Residue replacements in a minibinder against an MmcB family DNA repair protein

The starting design is a helical minibinder of 84 residues that lays its second and third helices against an MmcB family DNA repair protein from Actinomycetes. All structures and binding effects here are model predictions, and experiments might show something different.

Target sequence, possibly a single domain: MDAKFVLESLRRKYPLAAIVPELTIEDFDLPDSGMLTDALYTPQGHVPEGHKYERRIDALMFESLVRTAIEIKVSKADFNRDTYWKRRAWQQVTHRFVYVVPHDLDVMPPHGCGLWKVGEDGSIVVVKKAIVSRTPDPLPQIVTQRIAYRAAAHKWEAGGE

Starting binder: SKLKEYIKKFDQEELEDFIGDMKKMLEEAKDAGIKNLELVRREVRREIKLFLWSQDVDVDSEDGEEVVEEFTDYFMDYFKKLLQ

Backbone model:
């Protein structure tokens, strides 16, 4: 099971949703960013670990005026390496944060996060519903522009379809 | 306390899961070297409000605000002990 299989399964279950794969967001809301500014930048422009990160999400799903962050985890070890501090940047700009895992993966999502299981046939079962955040932060402008550029490029290529 | 009164009304299995997840979040912060208490408190409060909302608490009410702060203080005391 890979990300392409999961995304295809999601499109089948949610045919009215817009699903945008593989997005990144900058994580500037570290406790140390404002207090570690001199320490964050070296003469070589390297940012030390734990300060500024790009946080990748496997997909962002839009349906019914709701943004859902989708994170695919295929092993228990991979699932357990995810921490609140790694996911918060996407969680704070979305109404829902959902982990999508193989049907036989025995894991529990963090509180507030959803857990969806994908069968080998591509069926999706909602095991735990995400708590919907009613007041998510807006998407950063750069993320919105990346989505818009992808849509515009696809439109030009599709032409008459 | 106001928190103790409200805790009796919560789904106990969900409460246990939430407390465990919050303690894990705080241990992850310690392991990542996050020591800014004000940032951690902000994130803890945000998660508590989401949990309380899931338990039908009006977090904007006077009682709800008191429960939020009391629950936040509980987790911040836990975090401060982890840092020692």
């Amino acid at each position: 099971m890979d990300a392409k299989f999961v995304l295809e399964s999601l499109r089948r279950k949610y045919p009215l949703a817009a699903i945008v794969p593989e997005l990144t967001i900058e994580d500037f809301d570290l406790p140390d960013s404002g207090m570690l500014t001199d320490a964050l930048y070296t003469p070589q422009g390297h940012v030390p670990e734990g300060h500024k990160y790009e946080r990748r999400i496997d997909a962002l799903m839009f349906e019914s005026l709701v943004r859902t962050a989708i994170e695919i985890k295929v092993s228990k070890a991979d699932f357990n390496r995810d921490t609140y501090w790694k996911r918060r940047a996407w969680q704070q700009v979305t109404h829902r944060f959902v982990y999508v895992v193989p049907h036989d993966l025995d894991v529990m999502p963090p509180h507030g996060c959803g857990l969806w299981k994908v069968g080998e046939d591509g069926s999706i079962v909602v095991v735990k519903k995400a708590i919907v955040s009613r007041t998510p932060d807006p998407l950063p402008q750069i993320v919105t522009q990346r989505i818009a550029y992808r849509a515009a490029a696809h439109k030009w290529e599709a032409g008459g379809e | 306390s106001k928190l103790k009164e409200y805790i009796k009304k919560f789904d106990q299995e969900e409460l246990e899961d939430f407390i465990g997840d919050m303690k894990k979040m705080l241990e992850e912060a310690k392991d990542a070297g996050i020591k800014n208490l004000e940032l951690v408190r902000r994130e803890v409060r945000r998660e508590i409000k989401l949990f309380l909302w899931s338990q039908d608490v009006d977090v904007d009410s006077e009682d709800g605000e008191e429960v939020v702060e009391e629950f936040t203080d509980y987790f911040m005391d836990y975090f401060k002990k982890l840092l020692q």

Binder Met25, Ala29 and Glu43 gather around target Tyr84 and Trp85. Binder Phe18, Asp21 and Phe51 meet target His111 in a loop, and the far end of helix 3 reaches target Ile131 and Arg134. Each variant is made from and compared with the best design so far, called the baseline.

The first variant has aspartate in place of Glu28, which touches target Thr83 and hydrogen-bonds to the Tyr84 backbone, and leucine in place of Ala29, which rests against target Trp85. It ranks far worse. No reliable pose emerges; shorter reach at 28 or crowding at 29 could be responsible.

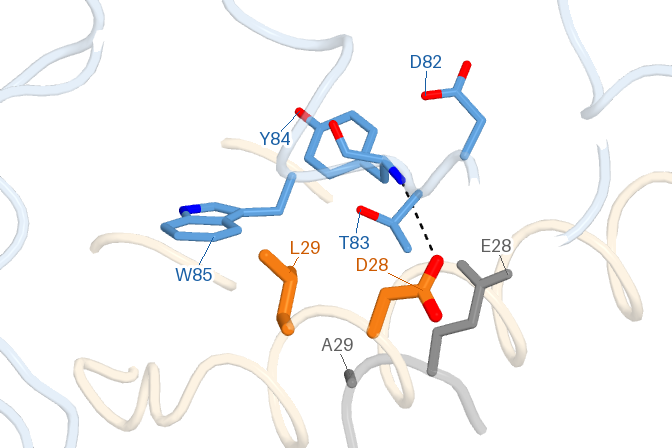
Aspartate in place of Glu28 and leucine in place of Ala29 near target Thr83, Tyr84 and Trp85, with old side chains gray, new ones orange and target residues blue. Throughout, dashed lines are the polar contacts of just the one model drawn; a bond that most other predictions lack is treated as absent in the text.

Next comes serine in place of Asp21, which lies against target His111 and hydrogen-bonds to its backbone. This ranks better and becomes the baseline. Serine keeps the contact, though here without the hydrogen bond, and binder Leu39 gains contact with target Asp29. A small neutral group may be easier to bury beside the histidine than a carboxylate.

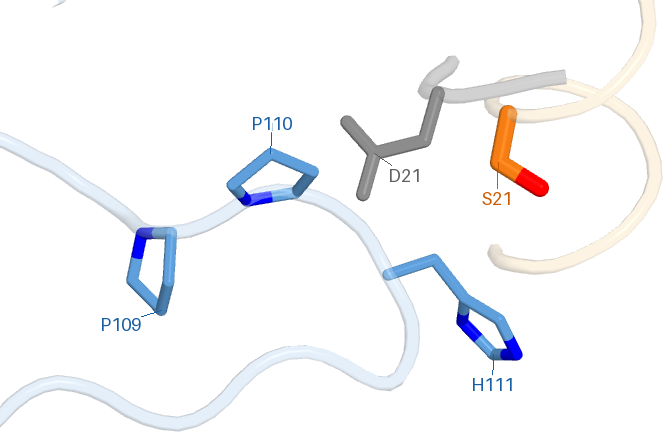
Serine in place of Asp21, beside target Pro110 and His111.

Binder Met25 lies against target Tyr84 and Trp85, with a backbone hydrogen bond to the latter, while Ala32 grazes target Gly34 and Met35. With serine in place of both, the design is a far poorer predicted binder. Its placement becomes uncertain. Losing methionine's nonpolar surface is a plausible cause, though the replacements are not separated.

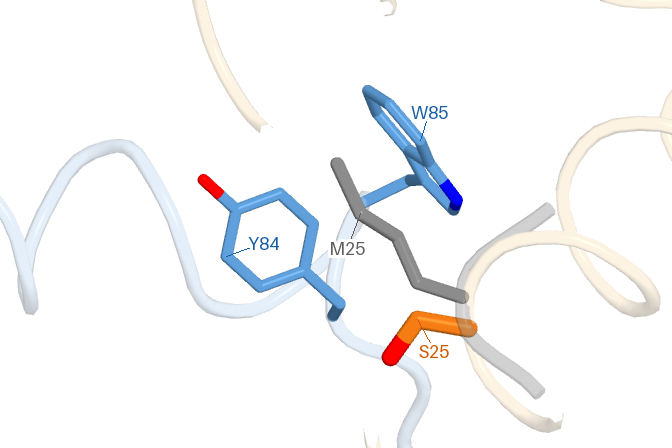
Serine in place of Met25, near target Tyr84 and Trp85.

Another variant puts isoleucine in place of Glu28 and glutamine in place of Ala29, the pair facing target Thr83, Tyr84 and Trp85. The calculation strongly disfavors it and finds no dependable pose. Isoleucine's side chain cannot hydrogen-bond and glutamine needs more room than alanine, so either could matter.

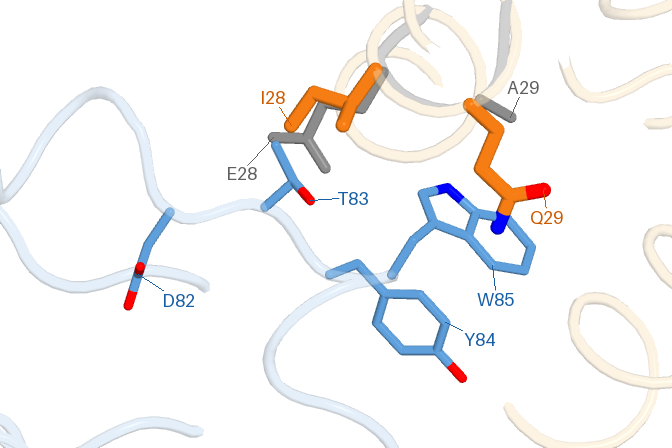
Isoleucine in place of Glu28 and glutamine in place of Ala29, overlaid on the earlier pose near target Thr83, Tyr84 and Trp85.

Tyrosine in place of Met25, against the target's aromatic pair, comes with threonine in place of Glu43. That glutamate touches both rings, hydrogen-bonds to target Tyr84 and Gln92, and forms a salt bridge with Arg88. The variant ranks far worse. Tyr25 adds hydrogen bonds to target Arg87 and the His111 backbone but stops packing against Trp85, while Thr43 loses the glutamate's polar bonds. The losses presumably outweigh the gains.

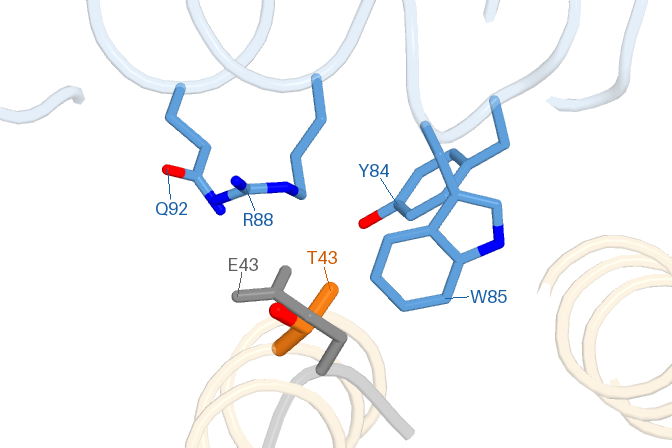
Threonine in place of Glu43, among target Tyr84, Trp85, Arg88 and Gln92.

Glutamate in place of Ala29 changes only the residue resting against target Trp85. It is predicted to weaken binding greatly, leaving no trustworthy pose. A long, charged side chain probably fits badly so close to the indole ring.

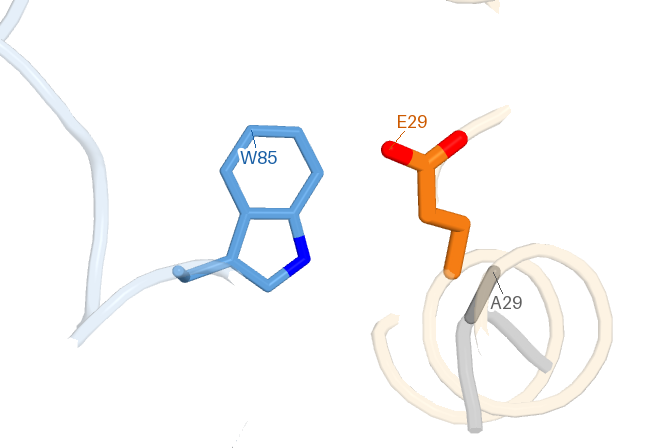
Glutamate in place of Ala29, beside target Trp85.

Arginine in place of Glu28 alters the contact with target Thr83 and the Tyr84 backbone. This ranks far worse, with no settled pose. A carboxylate can accept a hydrogen bond from a backbone amide and arginine's side chain cannot, which may explain the result.

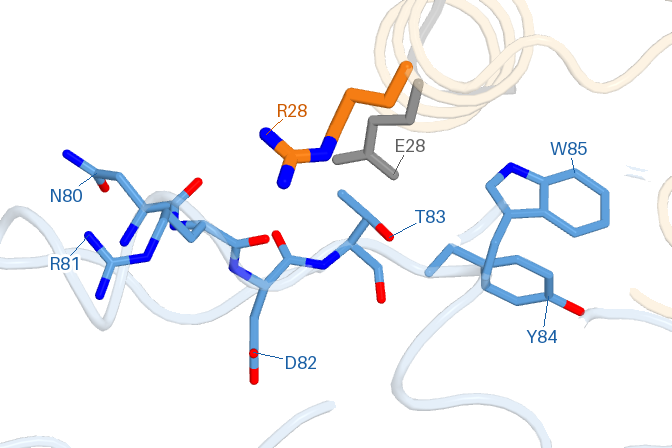
Arginine in place of Glu28, overlaid on the earlier pose near target Asp82, Thr83 and Tyr84.

In helix 3, threonine goes in place of Arg46, which leans on target Gln92 and forms a salt bridge with Asp137. The result is a much poorer predicted binder that cannot be placed reliably. Threonine likely lacks the reach and charge these partners call for.

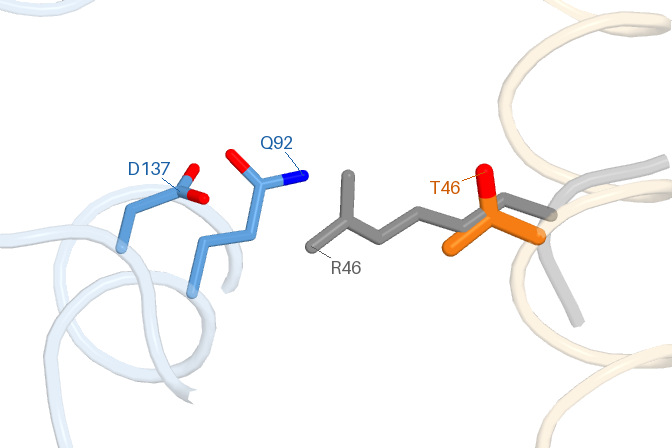
Threonine in place of Arg46, near target Gln92 and Asp137.

Aspartate in place of Glu43 shortens the acid bonded to target Tyr84, Gln92 and Arg88. The calculation favors it, and it is carried forward. The hydrogen bonds and salt bridge survive, and only the packing against Arg88 goes. The shorter chain may hold the same network with less crowding or less flexibility to give up.

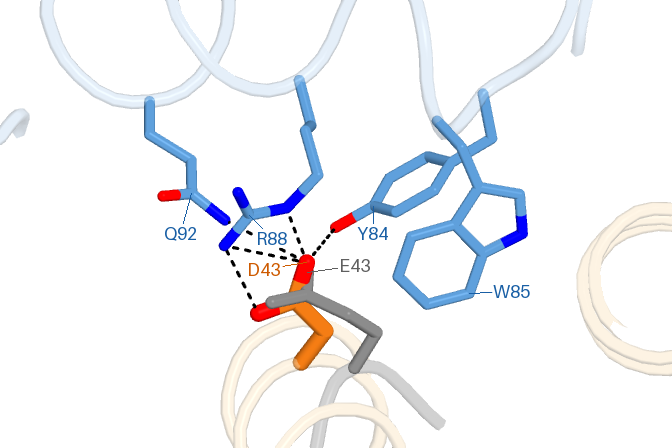
Aspartate in place of Glu43, among target Tyr84, Trp85, Arg88 and Gln92.

The next variant pairs serine in place of Asp17, which hydrogen-bonds to target His111, with isoleucine in place of Lys80, a helix 4 residue without lasting target contact. It ranks better, and both replacements join the baseline. Ser17 keeps the hydrogen bond and Ile80 stays off the interface, so the contacts do not explain the gain.

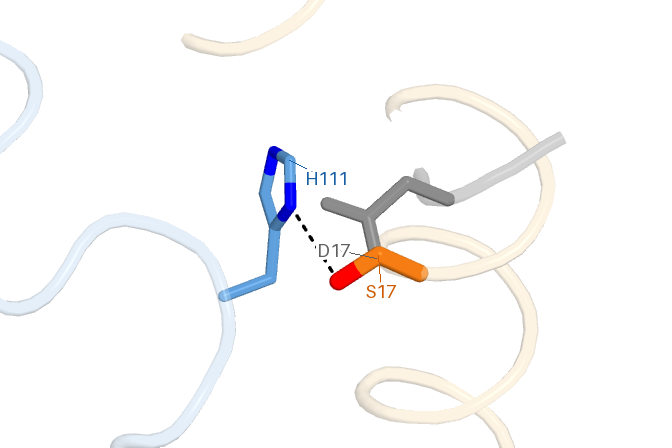
Serine in place of Asp17, beside target His111.

Aspartate in place of Ser21 and glutamate in place of Asp43 restore two starting residues. In this baseline Ser21 hydrogen-bonds to the target His111 backbone, and Asp43 bonds to target Tyr84, Gln92 and Arg88. The variant ranks far worse. Those bonds persist, but the pose shifts, and binder Leu39 and Leu50 lose contact with target Leu30 and Ser133, respectively. The smaller residues may let the whole binder seat better.

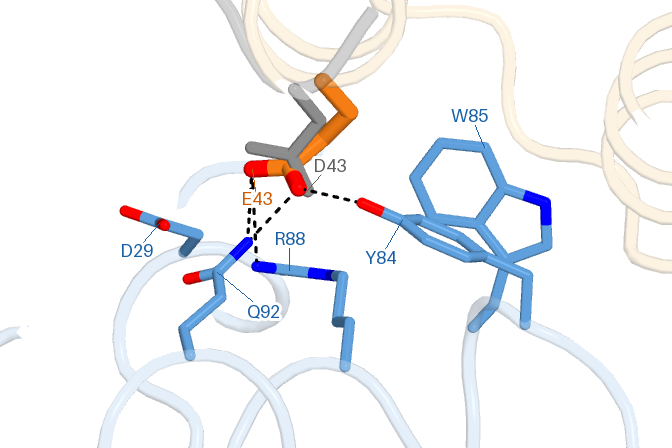
Glutamate in place of Asp43, near target Tyr84, Trp85, Arg88 and Gln92.

Arginine in place of Glu38 reverses a charge in helix 3 that has no persistent target partner. The ranking is about the same, so the baseline stays. Arg38 only brushes target Asp32, apparently too lightly to matter.

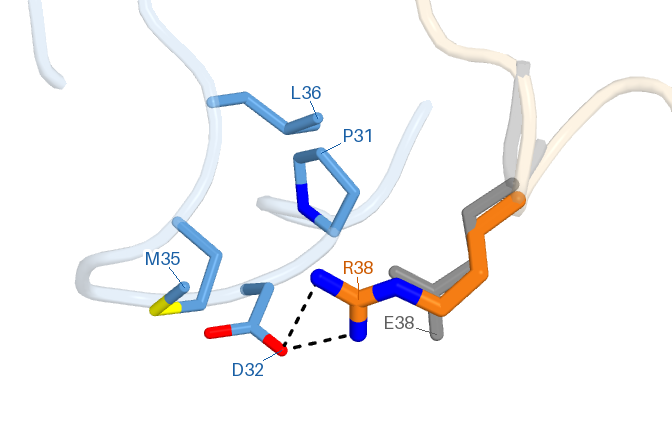
Arginine in place of Glu38, near target Asp32 and Met35.

Aspartate in place of Asn36, a loop residue without regular target contact, accompanies glutamate in place of Asp43 at the target's Tyr84, Arg88 and Gln92. This is strongly disfavored by the calculation, and the pose is unresolved. Glutamate already ranks below aspartate at 43, but earlier designs dock with it, so Asp36 may contribute.

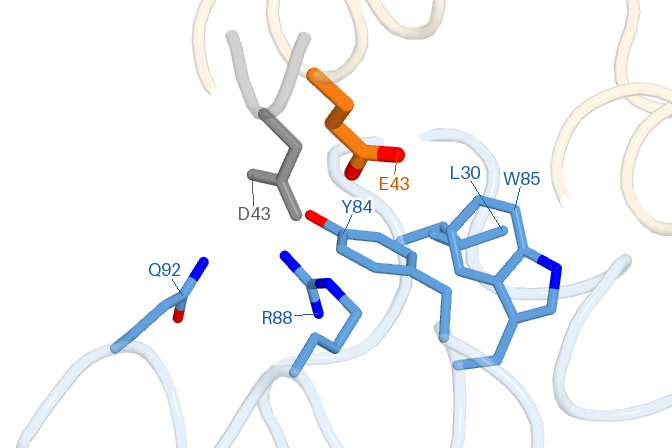
Glutamate in place of Asp43, near target Tyr84, Arg88 and Gln92.

Glutamine in place of Phe18 exchanges a ring lying against target His111 for an amide. The design ranks worse. Gln18 hydrogen-bonds to the histidine, but the pose moves: binder Ser21 loses its hydrogen bond there, Phe51 loses its contact, and Leu39 leaves target Asp29. The phenyl ring seems to help position its neighbors.

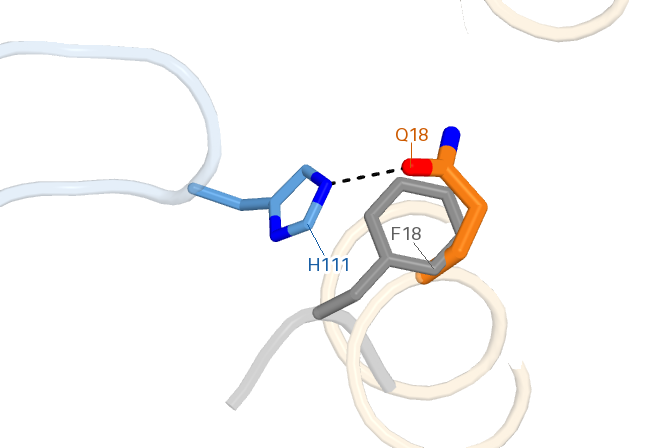
Glutamine in place of Phe18, beside target His111.

With tryptophan in place of Ala29, a large ring faces target Trp85 where a methyl group sat. Predicted binding is much weaker, and no convincing pose is found. There is probably too little room.

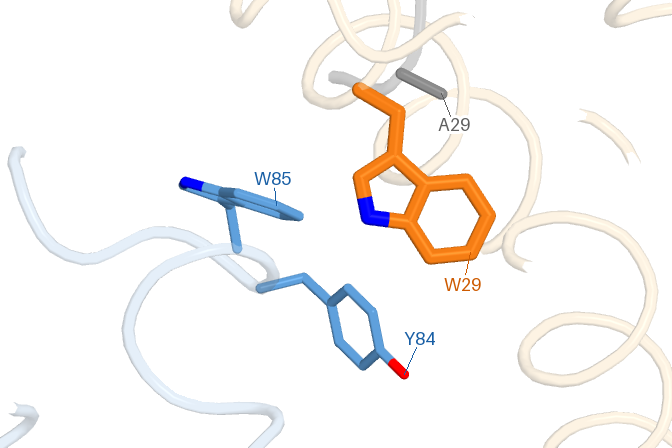
Tryptophan in place of Ala29, near target Tyr84 and Trp85.

Leucine in place of Ala29, against target Trp85, is now combined with isoleucine in place of Leu39, which contacts target Asp29 and Leu30. The pair ranks far worse. Leu29 meets Tyr84 instead, Ile39 only skims target Asp29 and Arg88, and binder Met25 and Val40 both lose Trp85. This suggests bulk at 29 disrupts the tryptophan's seat, though Ile39 may share the blame.

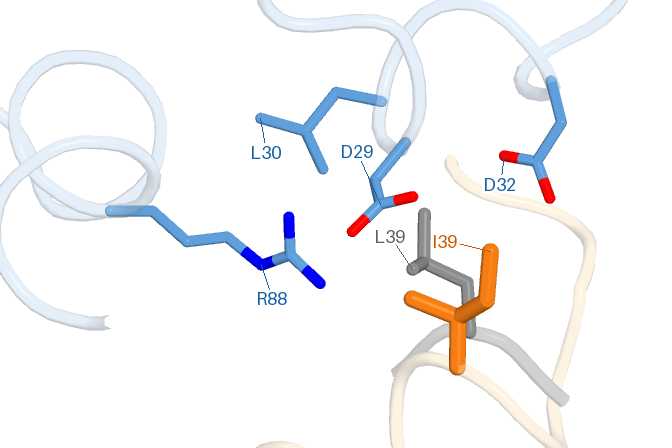
Isoleucine in place of Leu39, near target Asp29, Leu30 and Arg88.

Tyrosine in place of Phe18 adds a hydroxyl to the ring against target His111. It is a poorer predicted binder. The ring contact remains, but binder Ser21 loses its hydrogen bond to the His111 backbone. As with glutamine, a polar group here appears to disturb the local fit.

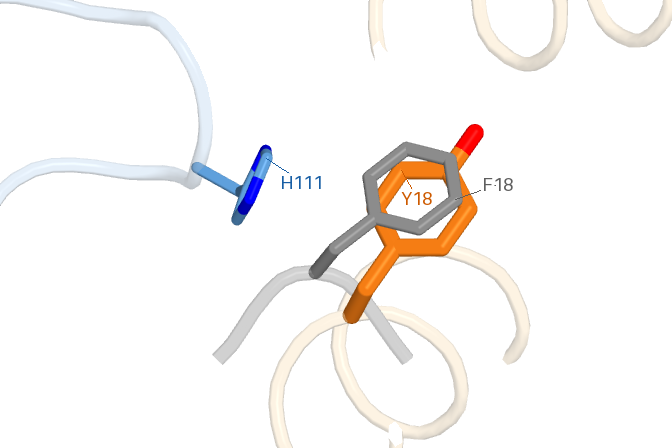
Tyrosine in place of Phe18, beside target His111.

Alanine in place of Asp31, which has no stable target contact, comes with aspartate in place of Trp53, which by now only grazes target Arg134 and Thr135. The calculation favors the pair, and both are kept. Asp53 forms a salt bridge with Arg134, a plausible source of the gain, although Ala31 could help by stabilizing its helix while staying off the interface.

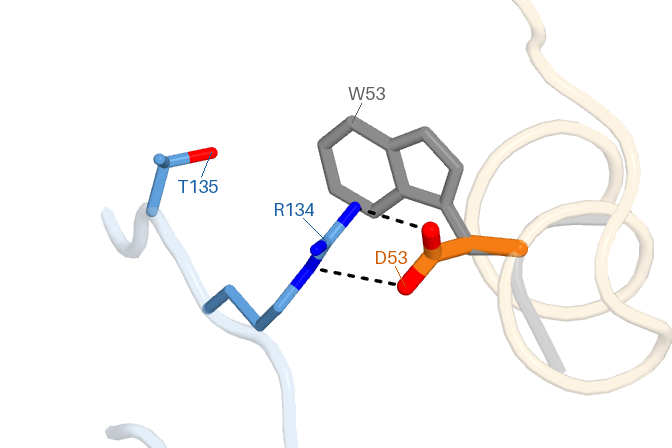
Aspartate in place of Trp53, near target Arg134 and Thr135.

That variant is the best overall. It carries Ser17, Ser21, Ala31, Asp43, Asp53 and Ile80, ranks far better than the start, and has a confidently predicted interface.

Final binder: SKLKEYIKKFDQEELESFIGSMKKMLEEAKAAGIKNLELVRRDVRREIKLFLDSQDVDVDSEDGEEVVEEFTDYFMDYFIKLLQ

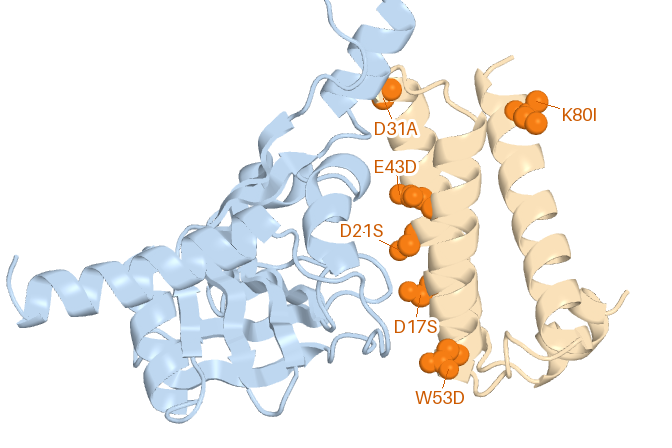
The final complex, with the target pale blue, the binder pale orange and side chains that differ from the start as orange spheres.

The predictions favor a close fit around target Tyr84 and Trp85, with methionine at binder position 25, a small alanine at 29, and Ile34 and Val40 alongside. Glu28 holds the Tyr84 backbone, a short acid at 43 links Tyr84, Arg88 and Gln92, and a long, basic Arg46 reaches Asp137. Around target His111 they favor phenylalanine at 18 and a small serine at 21. Serine at 17 and an acid at 53 facing target Arg134 also fit, though each is tested only in a pair, as are the alternatives to Met25 and Leu39. They disfavor enlarging position 29, reversing the charge at 28, swapping Arg46 for a short neutral residue and adding polarity at 18, even when that brings a new hydrogen bond.